Editing a nanobody against a Siovirus glutaredoxin domain-containing protein

The target was a glutaredoxin domain-containing protein from Siovirus.

Target sequence: MQKYTMLTQDNCKYCVAAEGLLASHGHEVDKYDVHDPEVALLVKMLKKTNTVPQLYGPDGQFIGGYTELKEYLNDSST

Starting nanobody, numbered sequentially rather than by an antibody scheme: QVQLVESGGGSVQAGGSLRLSCAASGTTSDIGVMGWFRQAPGKEREGVAALETESSNRYYADSVKGRFTVSLDNAKNTVYLQMNSLKPEDTALYYCAAGPTVLLMIRRNRGGSYWGQGTQVTVSA

Backbone model:
Amino acid sequence: MQKYTMLTQDNCKYCVAAEGLLASHGHEVDKYDVHDPEVALLVKMLKKTNTVPQLYGPDGQFIGGYTELKEYLNDSST
Amino acid sequence: QVQLVESGGGSVQAGGSLRLSCAASGTTSDIGVMGWFRQAPGKEREGVAALETESSNRYYADSVKGRFTVSLDNAKNTVYLQMNSLKPEDTALYYCAAGPTVLLMIRRNRGGSYWGQGTQVTVSA
């Protein structure tokens, strides 16, 4: 079990899907809403894309969005 | 351990200027990000301005861009916030924050970030 980080927003179907995908692999995720005033500036500093979800691995490595997460998890399990 | 001490807050009329300082002490060698956050009464705390200590890249909230400047004096381990053209909406408790990386600052619930006690800025109409 490892803990991922996800940048999210309200009404994000792929964010829900990404969380579910991580849970199906036995992983937890800390979620941060990109519109939350406490994180919005830091998201600017961290940002690689303008979209959500944005996934970061347990060591802080940038993975990408839902498609990239799915590929990442499949590669790790093979 | 890092301690952050803010200073420079106060009361000014709209259109005025203030300069905030935040001195970092302790084991500061791992600090990669320093910045300023603020919280007005009844509102959530929000990011104002921050910089990456190695690159000196600077980032601003849209509401303060063009009016505020964040800077770092590496010799003194001190970050500054120059606030110009102040508005009543800028009234808040201003906090200095620091951490090793941007991601760890976001993940504040997991530790690895440091926060000052805050300094009050009040802007009268």

All structures and outcomes here were computed, and none was measured in an experiment.

The first variant, R107P in the binder's CDR3, ranked worse than the starting design. The arginine had hydrogen-bonded to target T5 and rested against target Y32, both on strands, whereas proline held no steady contact. The binder's framework also lost its backbone hydrogen bonds to target P37 and E38. Proline cannot donate a hydrogen bond and restricts the backbone, and either property may have contributed.

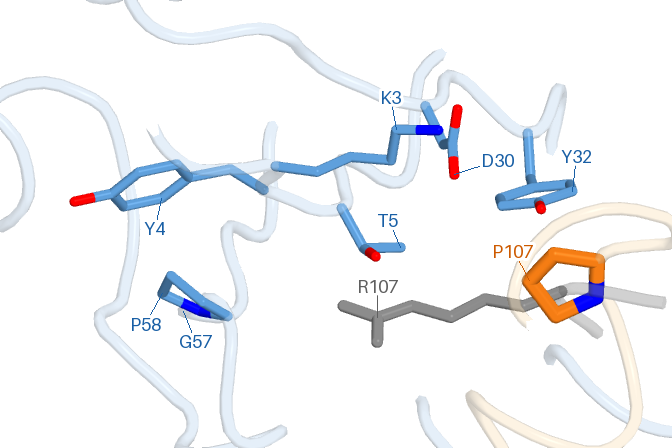
R107P near target T5, D30 and Y32, with the old side chain in gray, the new one in orange and target residues in blue. Dashes in these pictures mark polar contacts in a single prediction; a bond that most other predictions lack is treated as absent in the text.

G32D, in CDR1, lowered predicted affinity relative to the start. Neither residue had a steady partner on the target, but binder R45 lost its salt bridge and backbone hydrogen bond to target E38. The cost therefore appeared to be indirect.

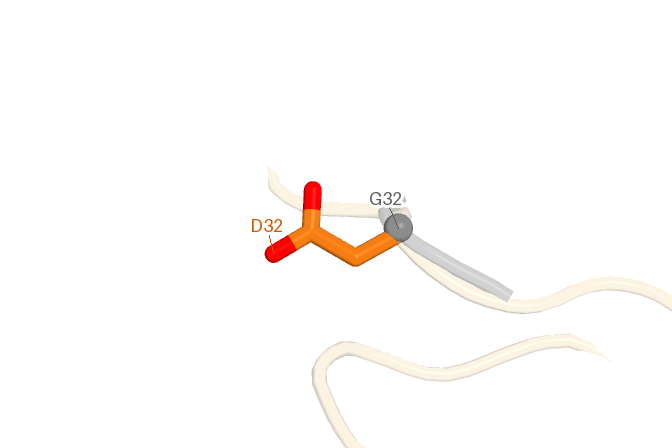
G32D, with the old binder laid onto the new pose and no target residue close enough to draw.

Pairing L103N with R110S in CDR3 gave a poorer predicted binder. L103 had lain against target L46, Y56 and G60, and R110 had formed a salt bridge with target D30. The model could not place the variant with confidence. Small polar residues plausibly replaced neither the nonpolar surface nor the charge, but the two effects could not be separated.

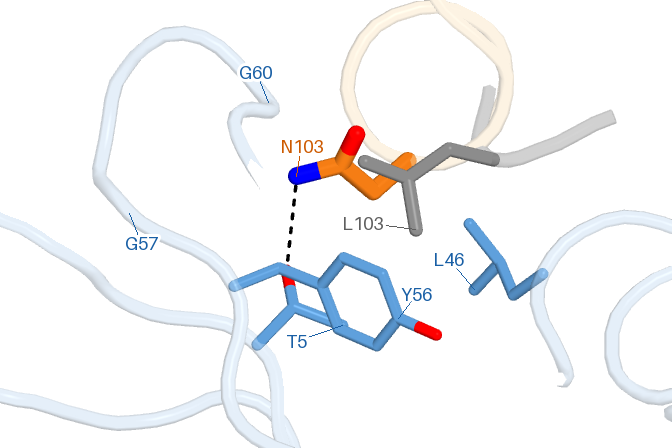
L103N with target T5, L46, Y56 and G60.

With L104D in CDR3, predicted affinity increased. Neither leucine nor aspartate touched the target steadily, although binder R110 no longer sat close to the like charge of target K3. Relief of that repulsion may have helped, but the contacts gave no direct explanation. L104D was carried forward into the best design so far.

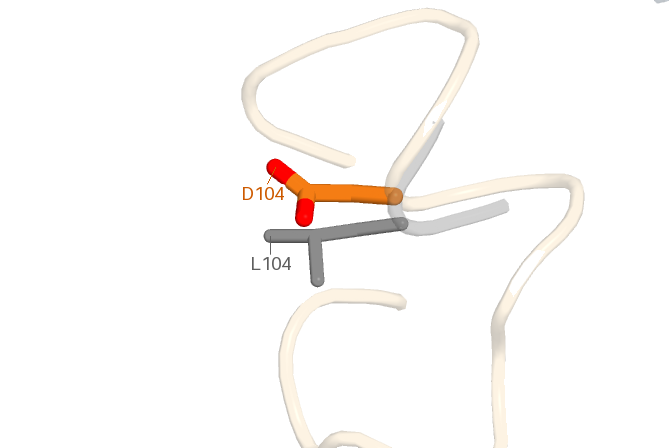
L104D, with no target residue near enough to be shown.

The CDR3 edits I106T and R107N together ranked far worse than the L104D design. Isoleucine had reached target Y32, L42 and L46, while the smaller, more polar threonine kept only L42. N107 hydrogen-bonded to target D30 in place of the arginine's contacts with T5 and Y32, and binder R45 lost its hold on target E38. Reduced nonpolar contact with the target helix was a plausible cause, though this variant did not isolate it.

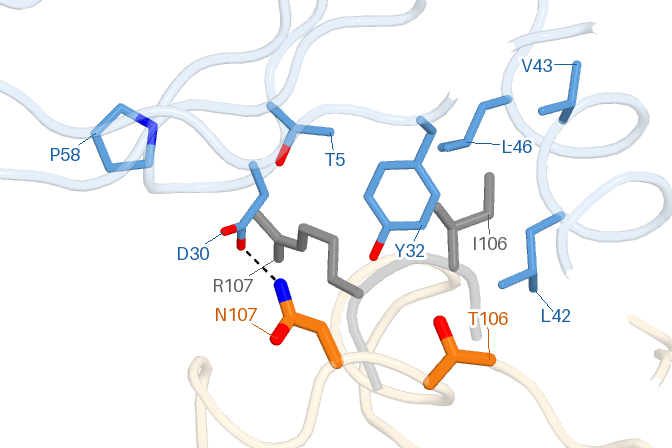
I106T and R107N among target T5, D30, Y32, L42 and L46.

I106F alone made the design far less likely to bind, by the model. Phenylalanine touched target L41 and L42 but gave up Y32 and L46. In the framework, binder F37 lost target L42 and binder R45 lost its backbone bond to target E38. Since the ring was also hydrophobic, the result suggested that this site depended on the size and branched shape of isoleucine.

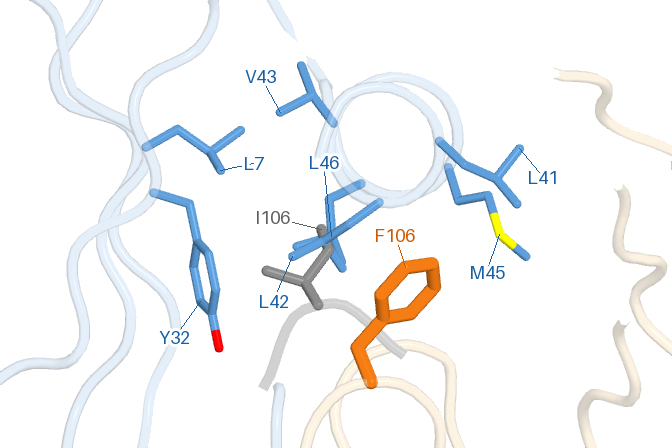
I106F beside target Y32, L41, L42 and L46.

A variant with L51W in CDR2 and R110I in CDR3 had lower predicted affinity. L51 had only grazed target M45, and tryptophan found no lasting contact. R110 had hydrogen-bonded to the backbone of target K3 and paired with D30, interactions that an isoleucine side chain cannot make, and I110 lay against target E38 and V39 instead. Binder R108 also lost its salt bridge to target E38.

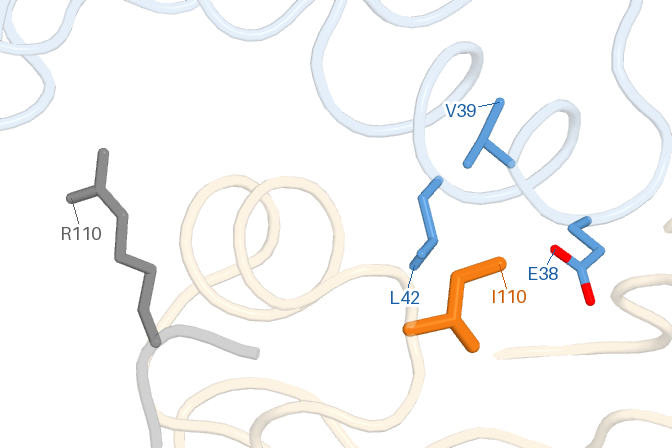
R110I near target E38, V39 and L42, with the old binder laid onto the new pose.

A50Q, in CDR2, left predicted affinity about the same. Alanine had touched target M45, and the longer glutamine also reached L41 and L42 on that helix. Binder Y60, however, lost its backbone hydrogen bond to target K44. The gain and the loss may have offset each other, and the edit was not kept.

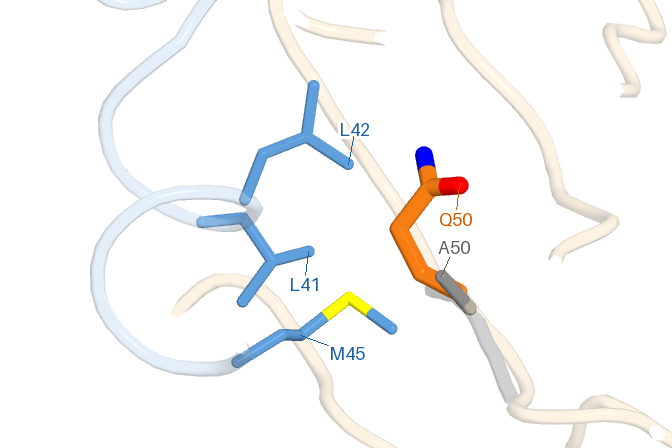
A50Q with target L41, L42 and M45.

R107N combined with R110I ranked worse than the best design so far. Asparagine preserved a hydrogen bond to target T5 but lacked the arginine's contact with Y32. Isoleucine gave up the links to target K3 and D30 and gained no steady replacement. The hydrogen bonds from binder R45 to target E38 and from binder Y59 to target K47 also disappeared.

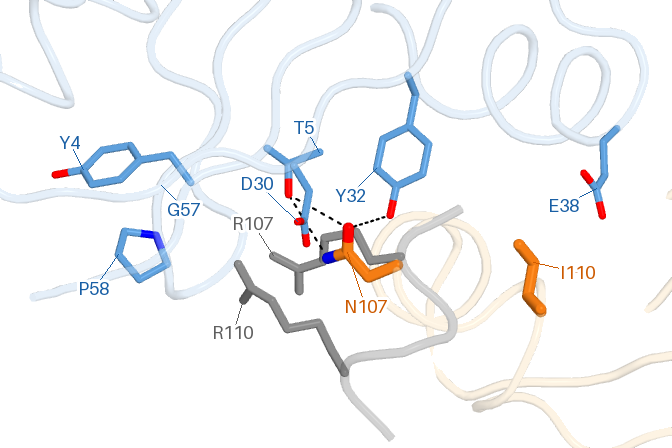
R107N and R110I with target T5, D30, Y32 and E38.

The CDR3 edit M105L made no appreciable difference to the ranking and was not retained. Both side chains rested on target L42, which suggested that either medium-sized nonpolar residue could cover that spot.

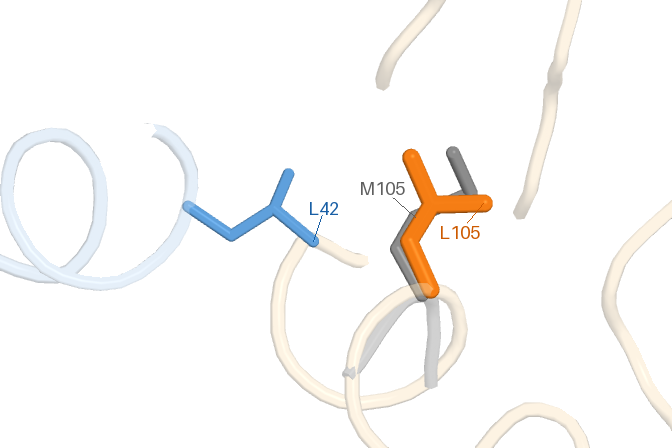
M105L next to target L42.

R110I by itself was a poorer predicted binder. The arginine's bonds to target K3 and D30 gave way to a glancing contact with E38, and binder R45 and Y59 again lost their hydrogen bonds to the target. This edit was thus enough to lower the ranking, and it may have accounted for the decline of both earlier pairs that contained it.

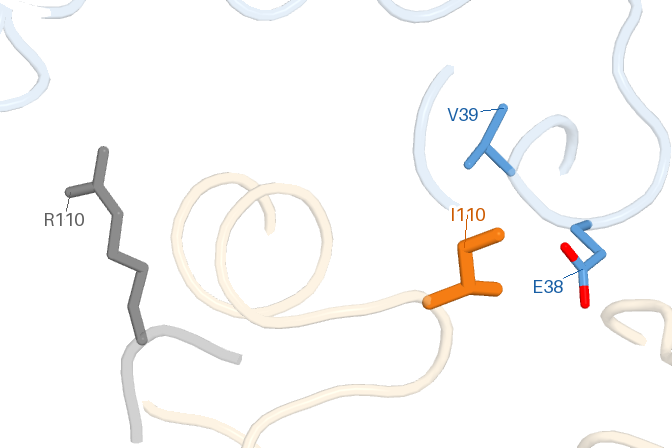
R110I beside target E38 and V39, with the old binder overlaid on the new pose.

With V102Y and I106F together in CDR3, predicted affinity decreased sharply. V102 had fitted against target L42, M45 and L46, and I106 against Y32, L42 and L46. No reliable arrangement emerged for the variant, so its contacts could not be read. The aromatic rings may have crowded the helix, but I106F had been very costly alone, leaving the effect of V102Y unknown.

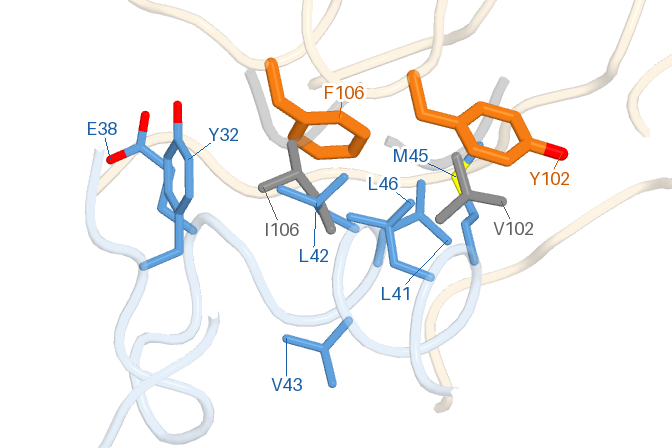
V102Y and I106F among target Y32, L42, M45 and L46.

E52R in CDR2, together with R107N in CDR3, produced a better predicted binder. E52 had scarcely reached target M45, whereas the longer arginine donated a hydrogen bond to its backbone. N107 lay against target T5, D30 and Y32 and hydrogen-bonded to each, as suits an amide that can both donate and accept. Binder N109 gained a bond to target D30, while binder R110 lost its salt bridge there and binder Y59 lost target K47. N107 had not formed this full network in earlier variants, and neither edit could be credited alone. Both joined L104D in the best design so far.

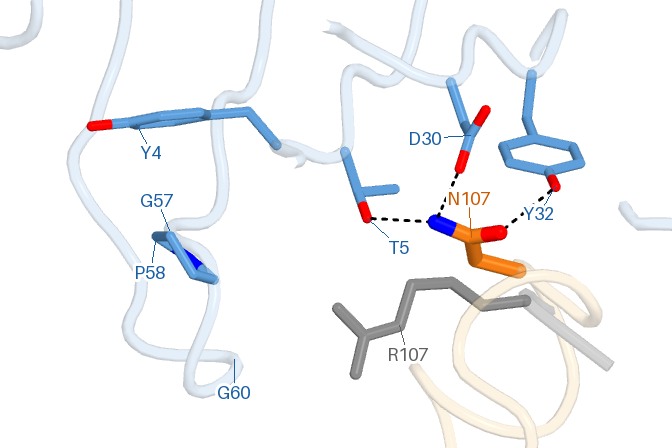
R107N with target T5, D30 and Y32.

Against that new design, R110M ranked far worse. The arginine had by then been hydrogen-bonding to the backbone of target P58, in a loop. Methionine made no steady contact, and binder I106 lost target L46. As with isoleucine, the likely shortcoming was a side chain unable to donate hydrogen bonds or supply positive charge.

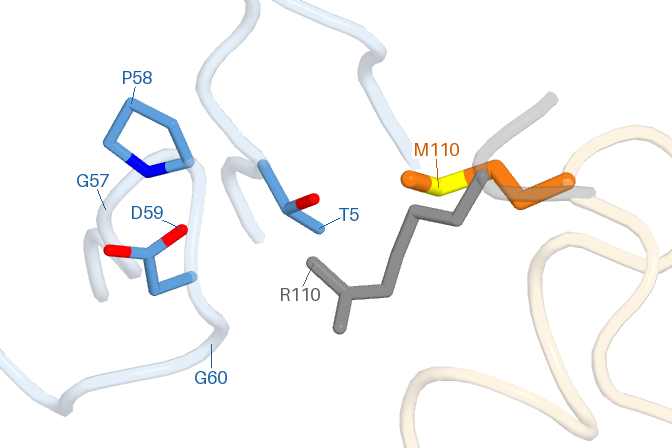
R110M near target G57, P58, D59 and G60.

Y59F, in CDR2, gave much lower predicted affinity. Tyrosine had leaned on target M45, and with phenylalanine the model found no trustworthy placement for the binder. The edit removed only a hydroxyl, which had no steady hydrogen bond to the target in the parent design, so the contacts did not explain so large an effect.

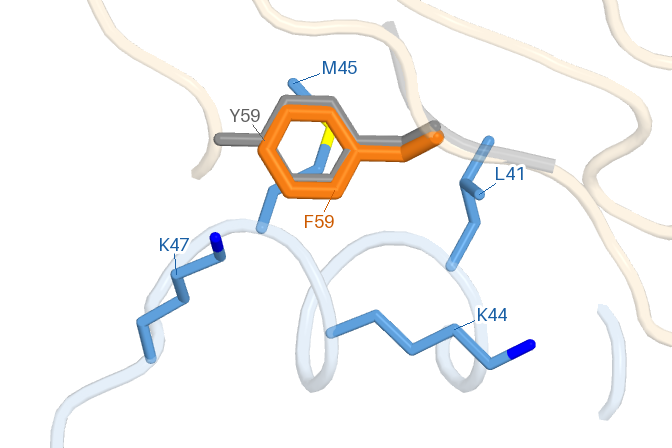
Y59F with target L41, K44, M45 and K47.

A50Q, now made in the design carrying R52 and N107, ranked about level with it. Glutamine again extended the contact from target M45 to L41 and L42, and the bond from binder Y60 to target K44 was again lost. Binder F37 also reached target E38, but the added contact brought no net benefit, and A50 stayed.

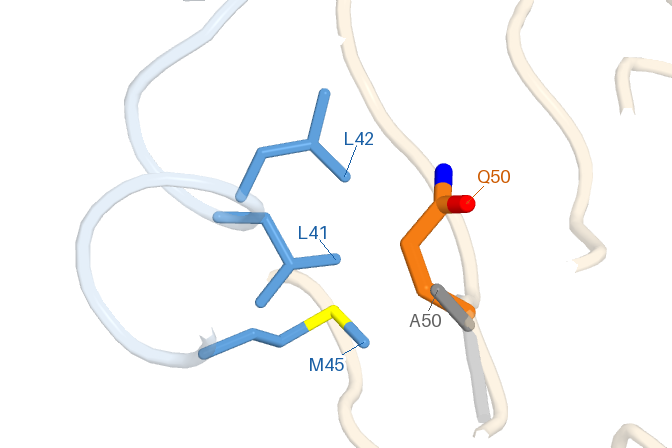
A50Q alongside target L41, L42 and M45.

The combination of A50Q and R110I was less likely to bind, by the model. Glutamine made the same exchange of contacts as before, while isoleucine lost the bond to the target P58 backbone and only brushed T5. Because A50Q alone had been neutral in this design, R110I was the probable cause.

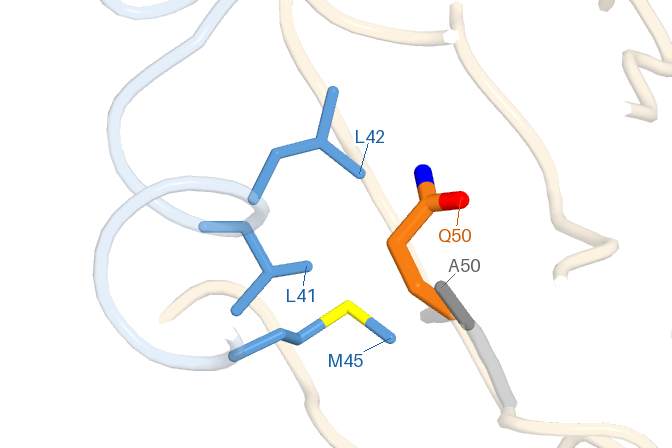
A50Q shown with target L41, L42 and M45.

Predicted affinity decreased greatly with the CDR2 edit R52M. Methionine still touched target M45 but could not hydrogen-bond to its backbone, and binder N107 fitted less closely against target T5. This suggested that the arginine's polar, charged tip mattered more than simple contact with the helix.

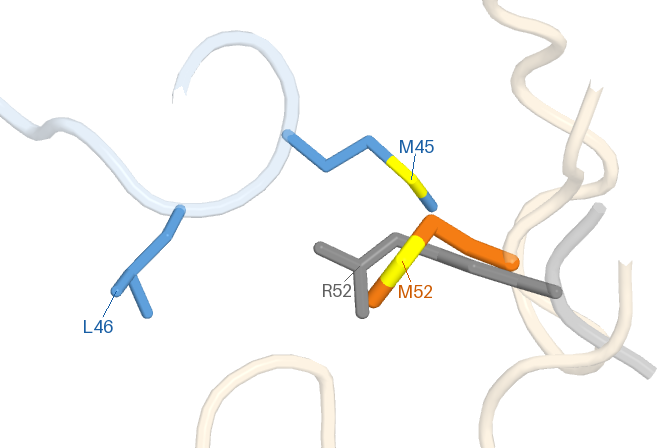
R52M beside target M45 and L46.

S56G with N57S, both in CDR2, left the ranking essentially unchanged. Neither position engaged the target steadily before or after, and a new contact between binder Y59 and target K44 brought no evident gain. The edits were not kept.

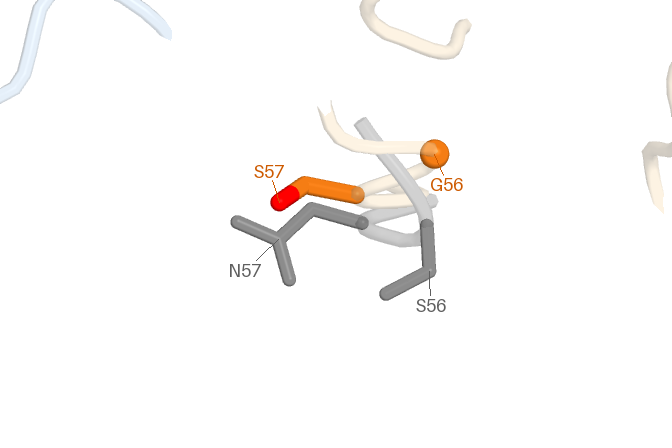
S56G and N57S, with no target residue close enough to draw.

The best design overall carried E52R, L104D and R107N. It ranked far better than the start, and its predicted interface was moderately confident.

Final sequence: QVQLVESGGGSVQAGGSLRLSCAASGTTSDIGVMGWFRQAPGKEREGVAALRTESSNRYYADSVKGRFTVSLDNAKNTVYLQMNSLKPEDTALYYCAAGPTVLDMINRNRGGSYWGQGTQVTVSA

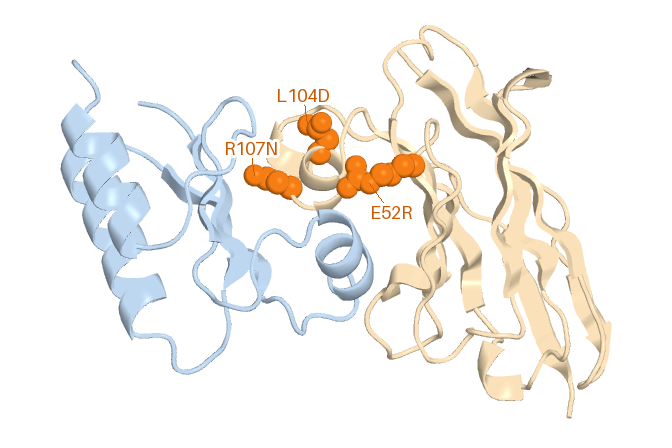
The whole final complex, with the target in pale blue, the binder in pale orange and the side chains that differ from the start as orange spheres.

The predictions favored a binder that covered the target's helical L42, M45 and L46 with nonaromatic, hydrophobic CDR3 side chains: valine at 102, methionine or leucine at 105 and isoleucine at 106. Binder L103 extended the contact to target T5, Y56 and G60. In CDR2 they favored tyrosine at 59 and arginine at 52, the latter bonding to the target M45 backbone, while position 50 accepted alanine or glutamine.

Around that nonpolar center, the favored contacts were polar. Binder N107, in the presence of R52, bonded to target T5, D30 and Y32, with binder N109 also reaching target D30 and binder R110 reaching the target backbone. Binder R45 and R108 paired with target E38, and binder D62 with target K44. Aspartate was preferred to leucine at binder position 104 despite having no steady partner. Within the binder, the predictions argued against phenylalanine at 106 or 59, proline at 107, aspartate at 32 and nonpolar replacements for the arginines at 52 and 110. Small polar residues at 103 and 106 also fared poorly, though they were tested only alongside other edits.